# What does this SHSP domain-containing protein want from an antibody Fv?

The residue to look at first is L36 on the target. It sits in a strand, and it gives the antibody two things to hold: a greasy side chain and a backbone that can pair with the binder's own. Around it lie more hydrophobic residues (A34, L84, A86, L93) and a scattering of charged ones (K31, E39, R100).

The target is an SHSP domain-containing protein from the PVC group: MSEEKFLVPVAVLSEKPDAYELKVELPGIGKDEAELHVEGKTLTLKTHSKYQNPAGFRPVATEFERANYAMSADLPELADLTTLSAKLANGILTVEVKKRPETQAKKIDIQ

The binder is an antibody Fv, and this is the starting design, heavy-chain first, then light-chain: VH: EVQLVESGGNLVQPGGSLRLSCEVSGFSIDDNHISWVRQAPGQGLEWLSIIINGIIIIYAESVKDRFTISRPDSKNTLYLQMNSLRAEDTGTYFCARSTYPDGPAFDVWGQGTTVTVSS VL: DIQMTQSPSSLSASVGDRVTITCQASQDISDDVNWYQQKPGKAPKLLIYGASNLHTGVSSKFSGSGSGTHFTLTISSLQPEDIATYYCQQGYSPESSFGGGTKVEIK

Structure prediction before any mutation:
Amino acid sequence: MSEEKFLVPVAVLSEKPDAYELKVELPGIGKDEAELHVEGKTLTLKTHSKYQNPAGFRPVATEFERANYAMSADLPELADLTTLSAKLANGILTVEVKKRPETQAKKIDIQ
Amino acid sequence: EVQLVESGGNLVQPGGSLRLSCEVSGFSIDDNHISWVRQAPGQGLEWLSIIINGIIIIYAESVKDRFTISRPDSKNTLYLQMNSLRAEDTGTYFCARSTYPDGPAFDVWGQGTTVTVSS
Amino acid sequence: DIQMTQSPSSLSASVGDRVTITCQASQDISDDVNWYQQKPGKAPKLLIYGASNLHTGVSSKFSGSGSGTHFTLTISSLQPEDIATYYCQQGYSPESSFGGGTKVEIK
Repeated sequence: MSEEKFLVPVAVLSEKPDAYELKVELPGIGKDEAELHVEGKTLTLKTHSKYQNPAGFRPVATEFERANYAMSADLPELADLTTLSAKLANGILTVEVKKRPETQAKKIDIQ
Repeated sequence: EVQLVESGGNLVQPGGSLRLSCEVSGFSIDDNHISWVRQAPGQGLEWLSIIINGIIIIYAESVKDRFTISRPDSKNTLYLQMNSLRAEDTGTYFCARSTYPDGPAFDVWGQGTTVTVSS
Repeated sequence: DIQMTQSPSSLSASVGDRVTITCQASQDISDDVNWYQQKPGKAPKLLIYGASNLHTGVSSKFSGSGSGTHFTLTISSLQPEDIATYYCQQGYSPESSFGGGTKVEIK
């Protein structure tokens, strides 16, 4: 699926007691170069690397700095999408989302 | 100290394009959630889009193919690019901040910028 | 899409009256309702979040209640400074939506 313009990144979705966590490897991608679009429970990632050669320089062959990434992932049904957060650091995009409290009848107000 | 300021509202013709800006101060886009919300004259509020931690973007179905959020070359400014504008897009456009974990409750609002699409 | 149906669309009440505004969601949204006040020519101001929690700095004359599909905002004693349009908004879905508004006037 990834054409000459987009690679499919390595990604792992993990389940924690009260959250889900998606980690995506995006080497060479800065935090303002990644966009994660959400529709329903589907996350669609695309990157837009801004790397450009300075004036008067020839390109160097650093494939990961010129690579862009694309992928899609579905979040589990219990994911509370209003709790989504994202951080891109050290070439890793980390997305976290909390689970809705399925056994709670709105809130547990024990007087 | 916490502030959002919208700009770029103007008069445009139907089918035209316009770019709005939301400049934030007192907080970081990377640590916050910022939405665009509009209000047609004499009408109610309509949520348009949100950017979460500067990375996660969600659009209302009504604008997803025409409006685009971006952060080019700016640390504390967001753009809303509006294309294929229609008379129905006339209104005041606000940017607003929400904070986790209480869902998207909008606790800080800008003053708004006015867009007029004349037919 | 989660639709928020707000009623009444407008109301007129006397100074000192207790005012109640209602909001109906098209599906169960738990307690994920927020309430806003908007005065003419101004941006909205958050009053209540999570159905019943008073936002910092907001007068305790405002209160909210409800869960599931039916929610209310109450103004305990209406004063001239409370003339505004009031909106509910659901925070249950990342695609948020607002009610149609309730214009409150003194008469």

Residues are numbered straight along each chain as shown, not by an antibody scheme. Structures and outcomes alike are computed by a model, not measured, so whether any of these designs really binds is unknown.

In the starting design, heavy-chain CDR-H2 does most of the work. I55, I56 and I57 lie along the L36 strand, with backbone pairing from I55 and I57. Heavy-chain D30 forms a salt bridge with target K31, and heavy-chain P104 and light-chain P94 cover T82 and L81. Each mutant below is compared with the running best, meaning the best design up to that point.

## 1. Heavy-chain I52E

In comparison to the running best, the binder carrying I52E shows a large predicted loss of affinity for the target. I52, in CDR-H2, rests against target L84. With E52 the model finds no placement it trusts. A likely reason is that a charged carboxylate is a poor partner for a leucine. The starting design remains the running best.

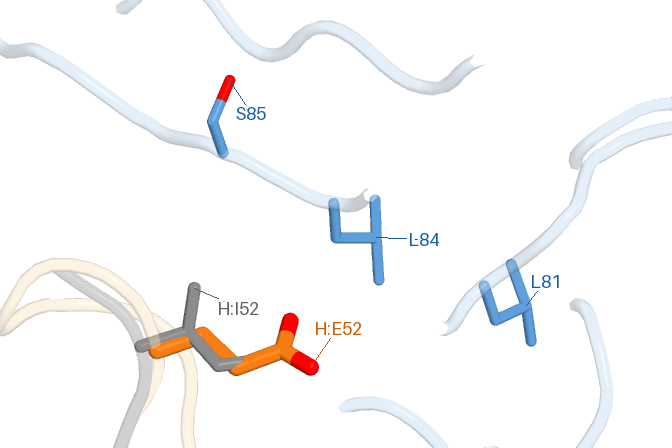
Close-up of heavy-chain I52E laid onto the earlier design's pose, with the old side chain in gray, the new one in orange and target residues L81, L84 and S85 in blue. The close-ups each come from a single predicted structure, whose polar contacts are dashed; only those that persist from model to model count as bonds in the text.

## 2. Heavy-chain I55F and Y100M

One would expect the I55F and Y100M double mutant, compared with the running best, to bind the target much more weakly. I55 pairs with L36 through its backbone and touches A86, K87 and L93. Y100, in CDR-H3, lies on T83 and K98 and hydrogen-bonds to K98. Neither replacement gets a reliable position in the model. Methionine cannot replace tyrosine's hydroxyl, which may contribute, but the two changes can't be separated. The starting design stays.

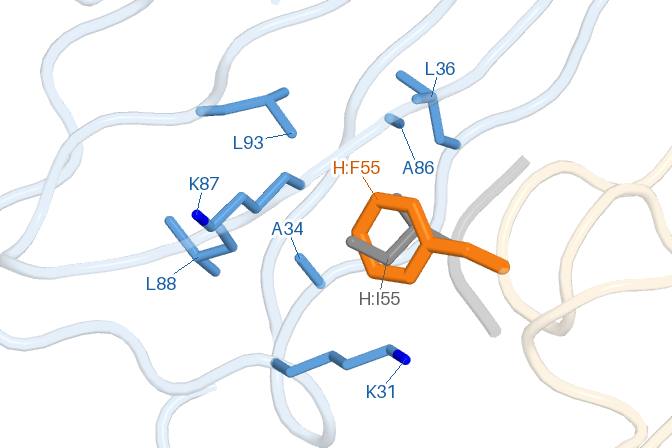
Close-up of heavy-chain I55F with target residues K31, A34, L36, A86, K87, L88 and L93.

## 3. Heavy-chain P104N

The P104N mutant of the binder loses much of its predicted affinity. P104 sits in CDR-H3 and packs against target T82. Asparagine in its place leaves the model without a dependable pose. One plausible reading is that a polar, more flexible residue gives up the rigid, nonpolar surface proline offers here. The starting design is still the one to beat.

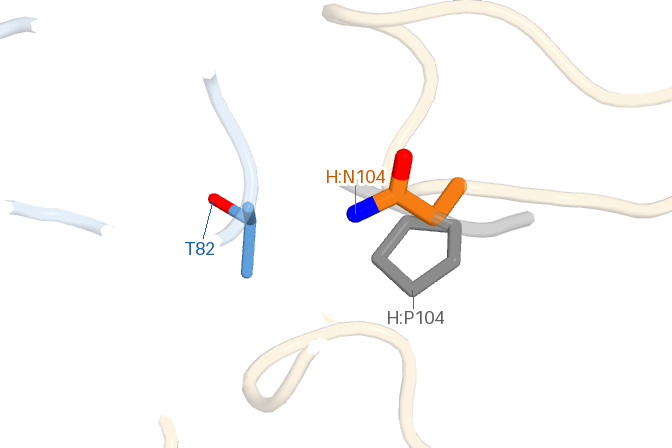
Close-up of heavy-chain P104N with target residue T82.

## 4. Heavy-chain Y100S

With Y100S on the binder, predicted affinity is sharply decreased relative to the running best. Y100 covers T83 and K98 and hydrogen-bonds to K98, whereas S100 holds no lasting contact with the target. Serine is probably just too small to replace the aromatic ring. The change is dropped.

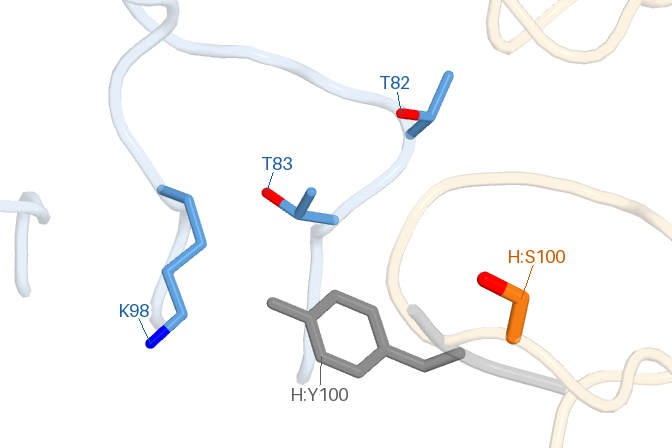
Close-up of heavy-chain Y100S with target residues T82, T83 and K98.

## 5. Heavy-chain I55L

In comparison to the running best, the binder carrying I55L shows a predicted gain in affinity for the target. L55 keeps its packing on A86 and K87 but loses the listed contact with L93 and the backbone bond to L36. Next door, I56 trades L84 for V38 and V95, and I57 lets go of E35. Leucine is as greasy as isoleucine but differently branched, so the gain may come from how the loop settles; the contact list alone doesn't settle it. I55L is carried forward.

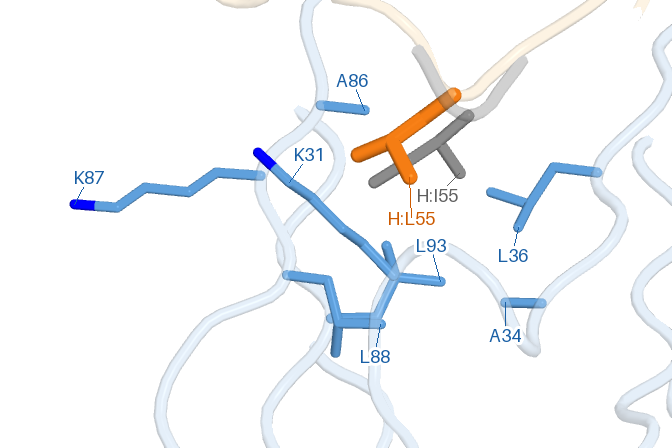
Close-up of heavy-chain I55L with target residues K31, A34, L36, A86, K87, L88 and L93.

## 6. Heavy-chain I58T with light-chain S30G

One would expect the I58T and S30G mutant, compared with the running best, to bind the target more weakly. I58, late in CDR-H2, packs on V38. T58 still does, and its side chain adds a hydrogen bond to V38's backbone. Light-chain residue 30, in CDR-L1, has no steady contact before or after. I56 even picks up L43. On paper this looks like an improvement, so the contacts don't explain the predicted drop. The I55L design stays.

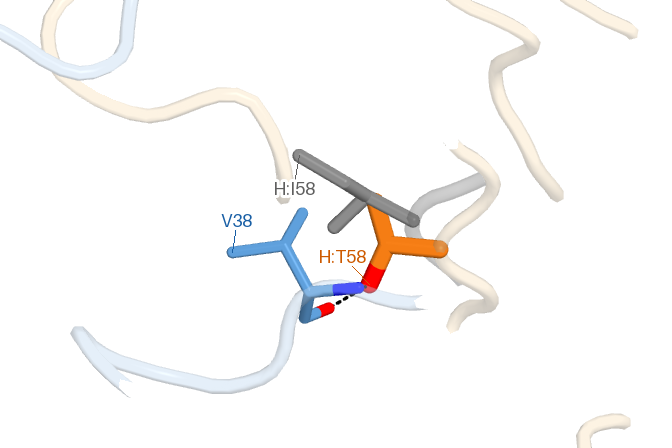
Close-up of heavy-chain I58T with target residue V38.

## 7. Heavy-chain I57W and I58M with light-chain G91S and Y92F

The mutant with these four changes loses predicted affinity. W57 keeps the backbone pairing with L36 and V38 and touches E35 as well as H37, while M58 still rests on V38. In CDR-L3, S91 grazes T82 just as G91 did, and F92 stays on R100 as Y92 did. The whole pose moves, though: I56 leaves V38 and V95 for L84, and P104 comes off T82. Bulkier side chains at 57 and 58 may be forcing that shift, but nothing here isolates them. None of the four is kept.

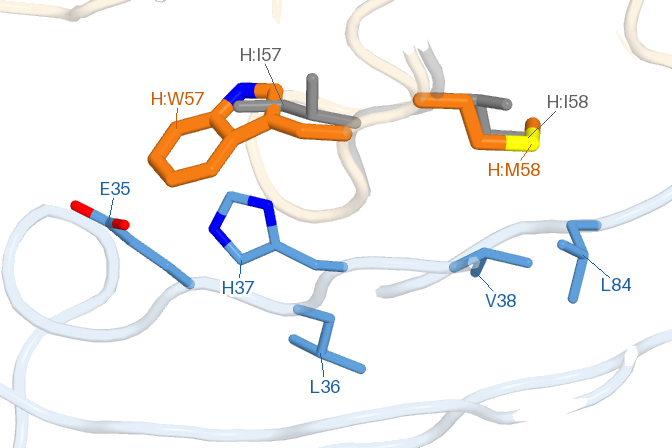
Close-up of heavy-chain I57W and I58M with target residues E35, L36, H37, V38 and L84.

## 8. Heavy-chain I52V, L55W and P104A with light-chain G91K

With I52V, L55W, P104A and G91K on the binder, predicted affinity is far below that of the running best. Before the changes, I52 touches L84, L55 covers A86 and K87, P104 sits on T82, and G91 only just reaches T82. Afterwards, none of the four has a trustworthy position. Three contact residues change at once, and tryptophan's size at 55 is one possible culprit among several. The running best is unchanged.

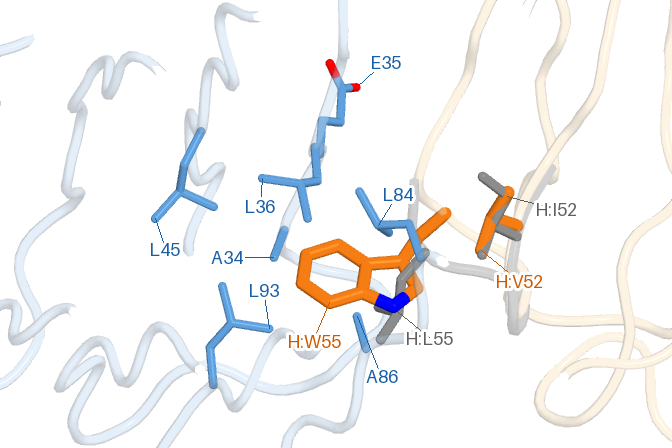
Close-up of heavy-chain L55W and I52V with target residues A34, E35, L36, L45, L84, A86 and L93.

## 9. Heavy-chain L55V with light-chain Y92K

In comparison to the running best, the binder carrying L55V and Y92K shows a large predicted loss of affinity for the target. L55 packs on A86 and K87, and Y92 lies on R100. The model can't place either replacement with confidence. Lysine beside an arginine sets two positive charges near each other, which probably doesn't help, though the shorter valine may matter just as much. Neither change survives.

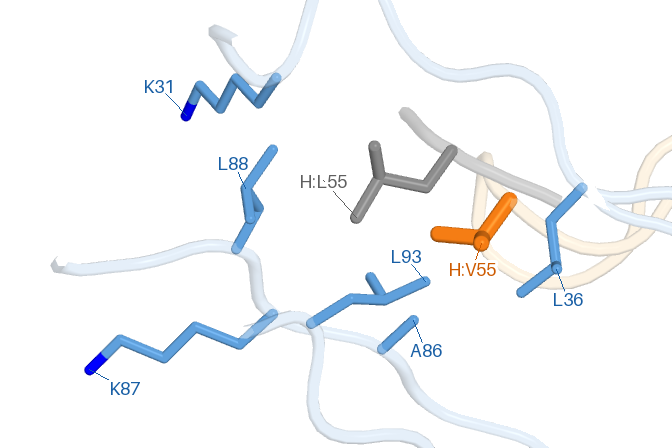
Close-up of heavy-chain L55V with target residues K31, L36, A86, K87, L88 and L93.

## 10. Heavy-chain I57T with light-chain S30R

One would expect the I57T and S30R mutant, compared with the running best, to bind the target more tightly. T57 keeps the backbone pairing with L36 and V38, adds a side-chain hydrogen bond to L36's backbone, and makes a backbone hydrogen bond to H37. Light-chain R30 ends up near target R100, a like charge. Threonine's hydroxyl suits an exposed strand, so it is the likelier helper, but the changes came together and the pose shifts too. Both are carried forward.

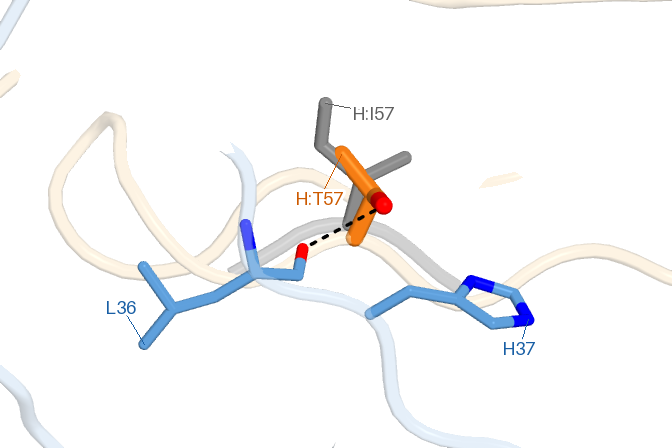
Close-up of heavy-chain I57T with target residues L36 and H37.

## 11. Heavy-chain H33K and Y100I

The H33K and Y100I mutant gains predicted affinity. H33, in CDR-H1, has only a marginal contact with L84; K33 reaches the backbone of T82 with a side-chain hydrogen bond. Residue 100 no longer has a steady contact in the running best, and I100 doesn't restore one. The pose shifts again, with I56 swapping V95 for L84. Lysine's longer, polar reach is a reasonable explanation, though not an isolated one. Both changes are kept.

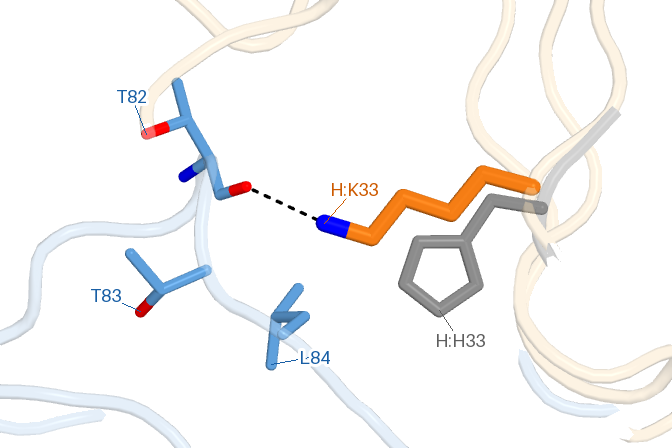
Close-up of heavy-chain H33K with target residues T82, T83 and L84.

## 12. Heavy-chain D30T

With D30T on the binder, predicted affinity is decreased relative to the running best. D30, in CDR-H1, holds a salt bridge with target K31, and T30 has no steady contact at all. Threonine carries no charge, so losing that ion pair is the natural inference. D30 stays.

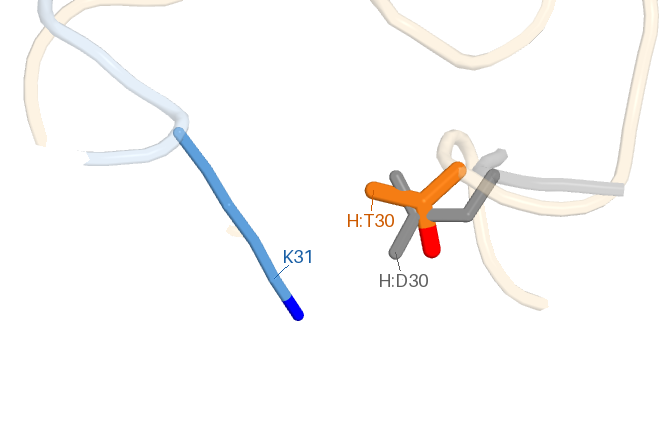
Close-up of heavy-chain D30T with target residue K31.

## 13. Heavy-chain I58A, Y59N and P101D with light-chain P94L

In comparison to the running best, the binder carrying these four changes shows a predicted gain in affinity for the target. The heavy chain gives up contact: A58 only grazes H37 and V38, N59 loses most of Y59's hold on H37, and D101 drops a faint touch on T83. The light chain gains, with L94 covering V38 as well as L81. Leucine's larger flexible hydrophobic side chain may be paying for the rest, but no single change can claim the credit. All four are carried forward.

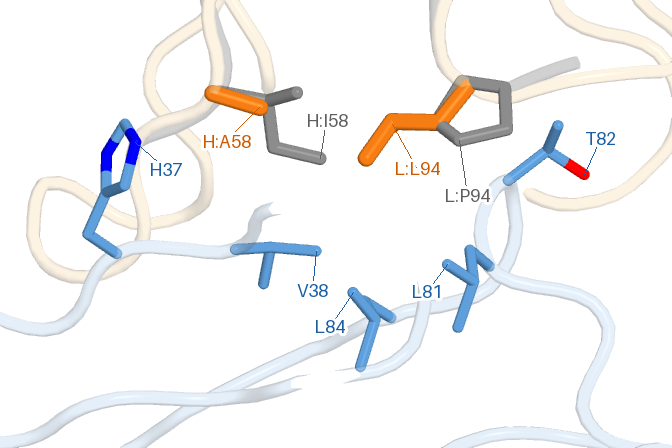
Close-up of light-chain P94L and heavy-chain I58A with target residues H37, V38, L81, T82 and L84.

## 14. Heavy-chain D101E with light-chain R30Y

One would expect the D101E and R30Y mutant, compared with the running best, to bind the target about as tightly. Residue 101 has no steady contact either way. Y30 removes the like charge near R100, packs on Q104 and hydrogen-bonds to its backbone. That sounds favorable, yet the contacts don't show why it brings no predicted gain. The running best is left as it was.

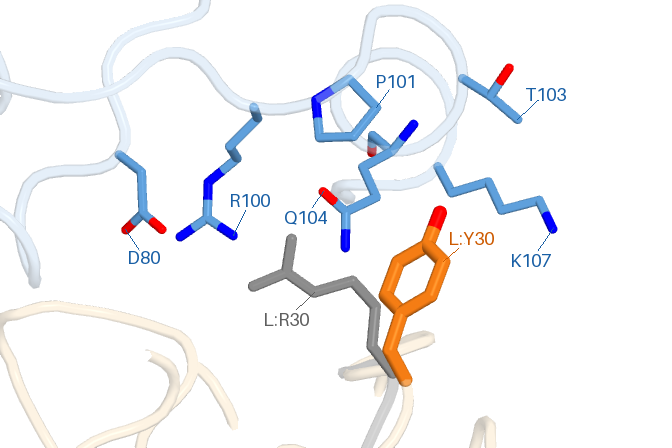
Close-up of light-chain R30Y with target residues D80, R100, P101, T103, Q104 and K107.

## 15. Heavy-chain L55F and D101F

The L55F and D101F mutant loses predicted affinity. In the running best, L55 packs on K31, A86 and K87 and pairs with L36 through its backbone. F55 touches more residues, adding L36 and L93, but that backbone pairing is gone, as are T57's side-chain bond to L36 and D30's packing on K31. F101 finds no steady contact. Phenylalanine's bulk may be disturbing the strand pairing. L55 and D101 stay.

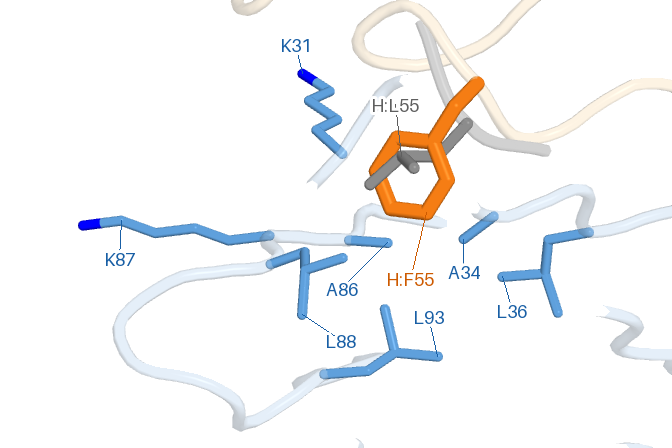
Close-up of heavy-chain L55F with target residues K31, A34, L36, A86, K87, L88 and L93.

## 16. Heavy-chain L55I, T57I and D101E with light-chain G91S

With these four changes on the binder, predicted affinity is roughly matched to the running best. I55 keeps the backbone bond to L36 and swaps K31 for L93. I57 keeps its backbone pairing with L36 and V38 and gains E35, but loses the extra hydrogen bonds T57 makes to L36 and H37. E101 has no steady contact, and S91 only brushes T82. Added greasy contact may be offsetting lost polar contact. With no clear gain, nothing is adopted.

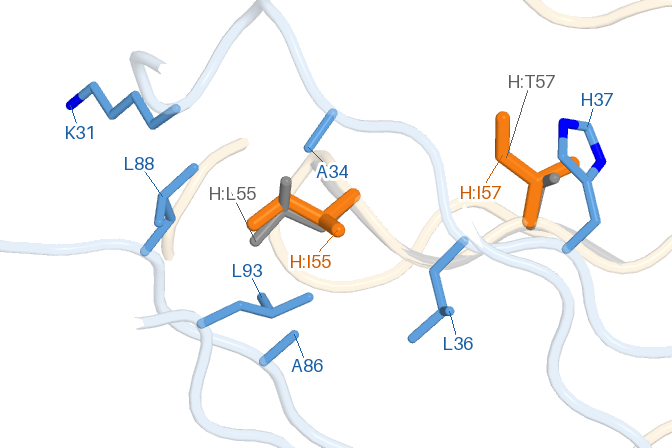
Close-up of heavy-chain L55I and T57I with target residues K31, A34, L36, H37, A86, L88 and L93.

## 17. Heavy-chain L55A with light-chain G91S

In comparison to the running best, the binder carrying L55A and G91S shows a large predicted loss of affinity for the target. A55 keeps the backbone bond to L36 but loses all the packing on K31, A86 and K87. S91 touches T82 as faintly as G91 does. Alanine is probably too small to fill the space, so backbone pairing alone doesn't seem to be enough.

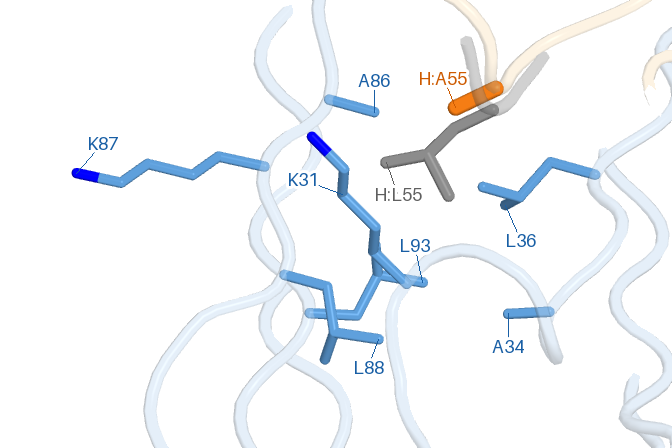
Close-up of heavy-chain L55A with target residues K31, A34, L36, A86, K87, L88 and L93.

## The overall best, and what the target wants

The best design is the one from trial 13, predicted to bind far more tightly than the start. It carries heavy-chain H33K, I55L, I57T, I58A, Y59N, Y100I and P101D, and light-chain S30R and P94L: VH: EVQLVESGGNLVQPGGSLRLSCEVSGFSIDDNKISWVRQAPGQGLEWLSIIINGLITANAESVKDRFTISRPDSKNTLYLQMNSLRAEDTGTYFCARSTIDDGPAFDVWGQGTTVTVSS VL: DIQMTQSPSSLSASVGDRVTITCQASQDIRDDVNWYQQKPGKAPKLLIYGASNLHTGVSSKFSGSGSGTHFTLTISSLQPEDIATYYCQQGYSLESSFGGGTKVEIK

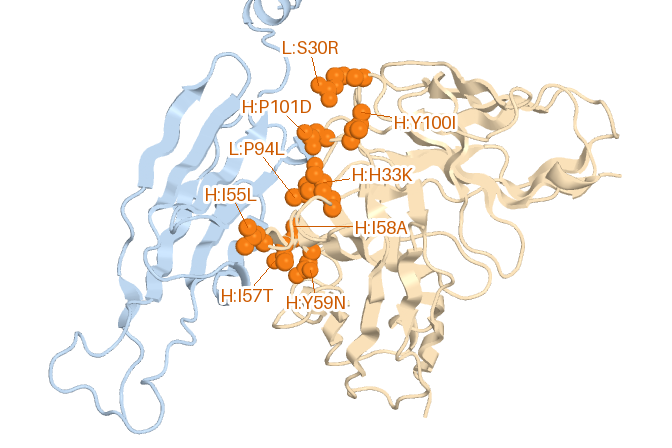
The whole final complex, with the target in pale blue, the binder in pale orange and the side chains that differ from the start as orange spheres.

The predictions favor a CDR-H2 that pairs with the L36 strand and fills the hydrophobic ground beside it. Heavy-chain 55 is the touchiest position. It wants a mid-sized aliphatic: leucine improves on isoleucine when tested alone, while phenylalanine, tryptophan, valine and alanine appear only in losing combinations. At 52, keep a hydrophobic residue against L84 and avoid an acid. At 57, threonine and isoleucine both appear in strong designs, and tryptophan only in a weaker one. Position 58 seems to tolerate a small residue, though only as part of a package.

Around that core, keep an acid at heavy-chain 30 for target K31 and proline at 104 for T82; asparagine there fares badly. Lysine at heavy-chain 33 and leucine at light-chain 94 look promising, but both arrived with other changes. Heavy-chain 100 depends on context: serine is costly in the starting design, yet isoleucine is accepted later, once the tyrosine has already lost its contact. Near R100, extra positive charge has no obvious use, although arginine at light-chain 30 does sit in the best design. Finally, more contacts don't guarantee a better prediction, as I58T and L55F both show.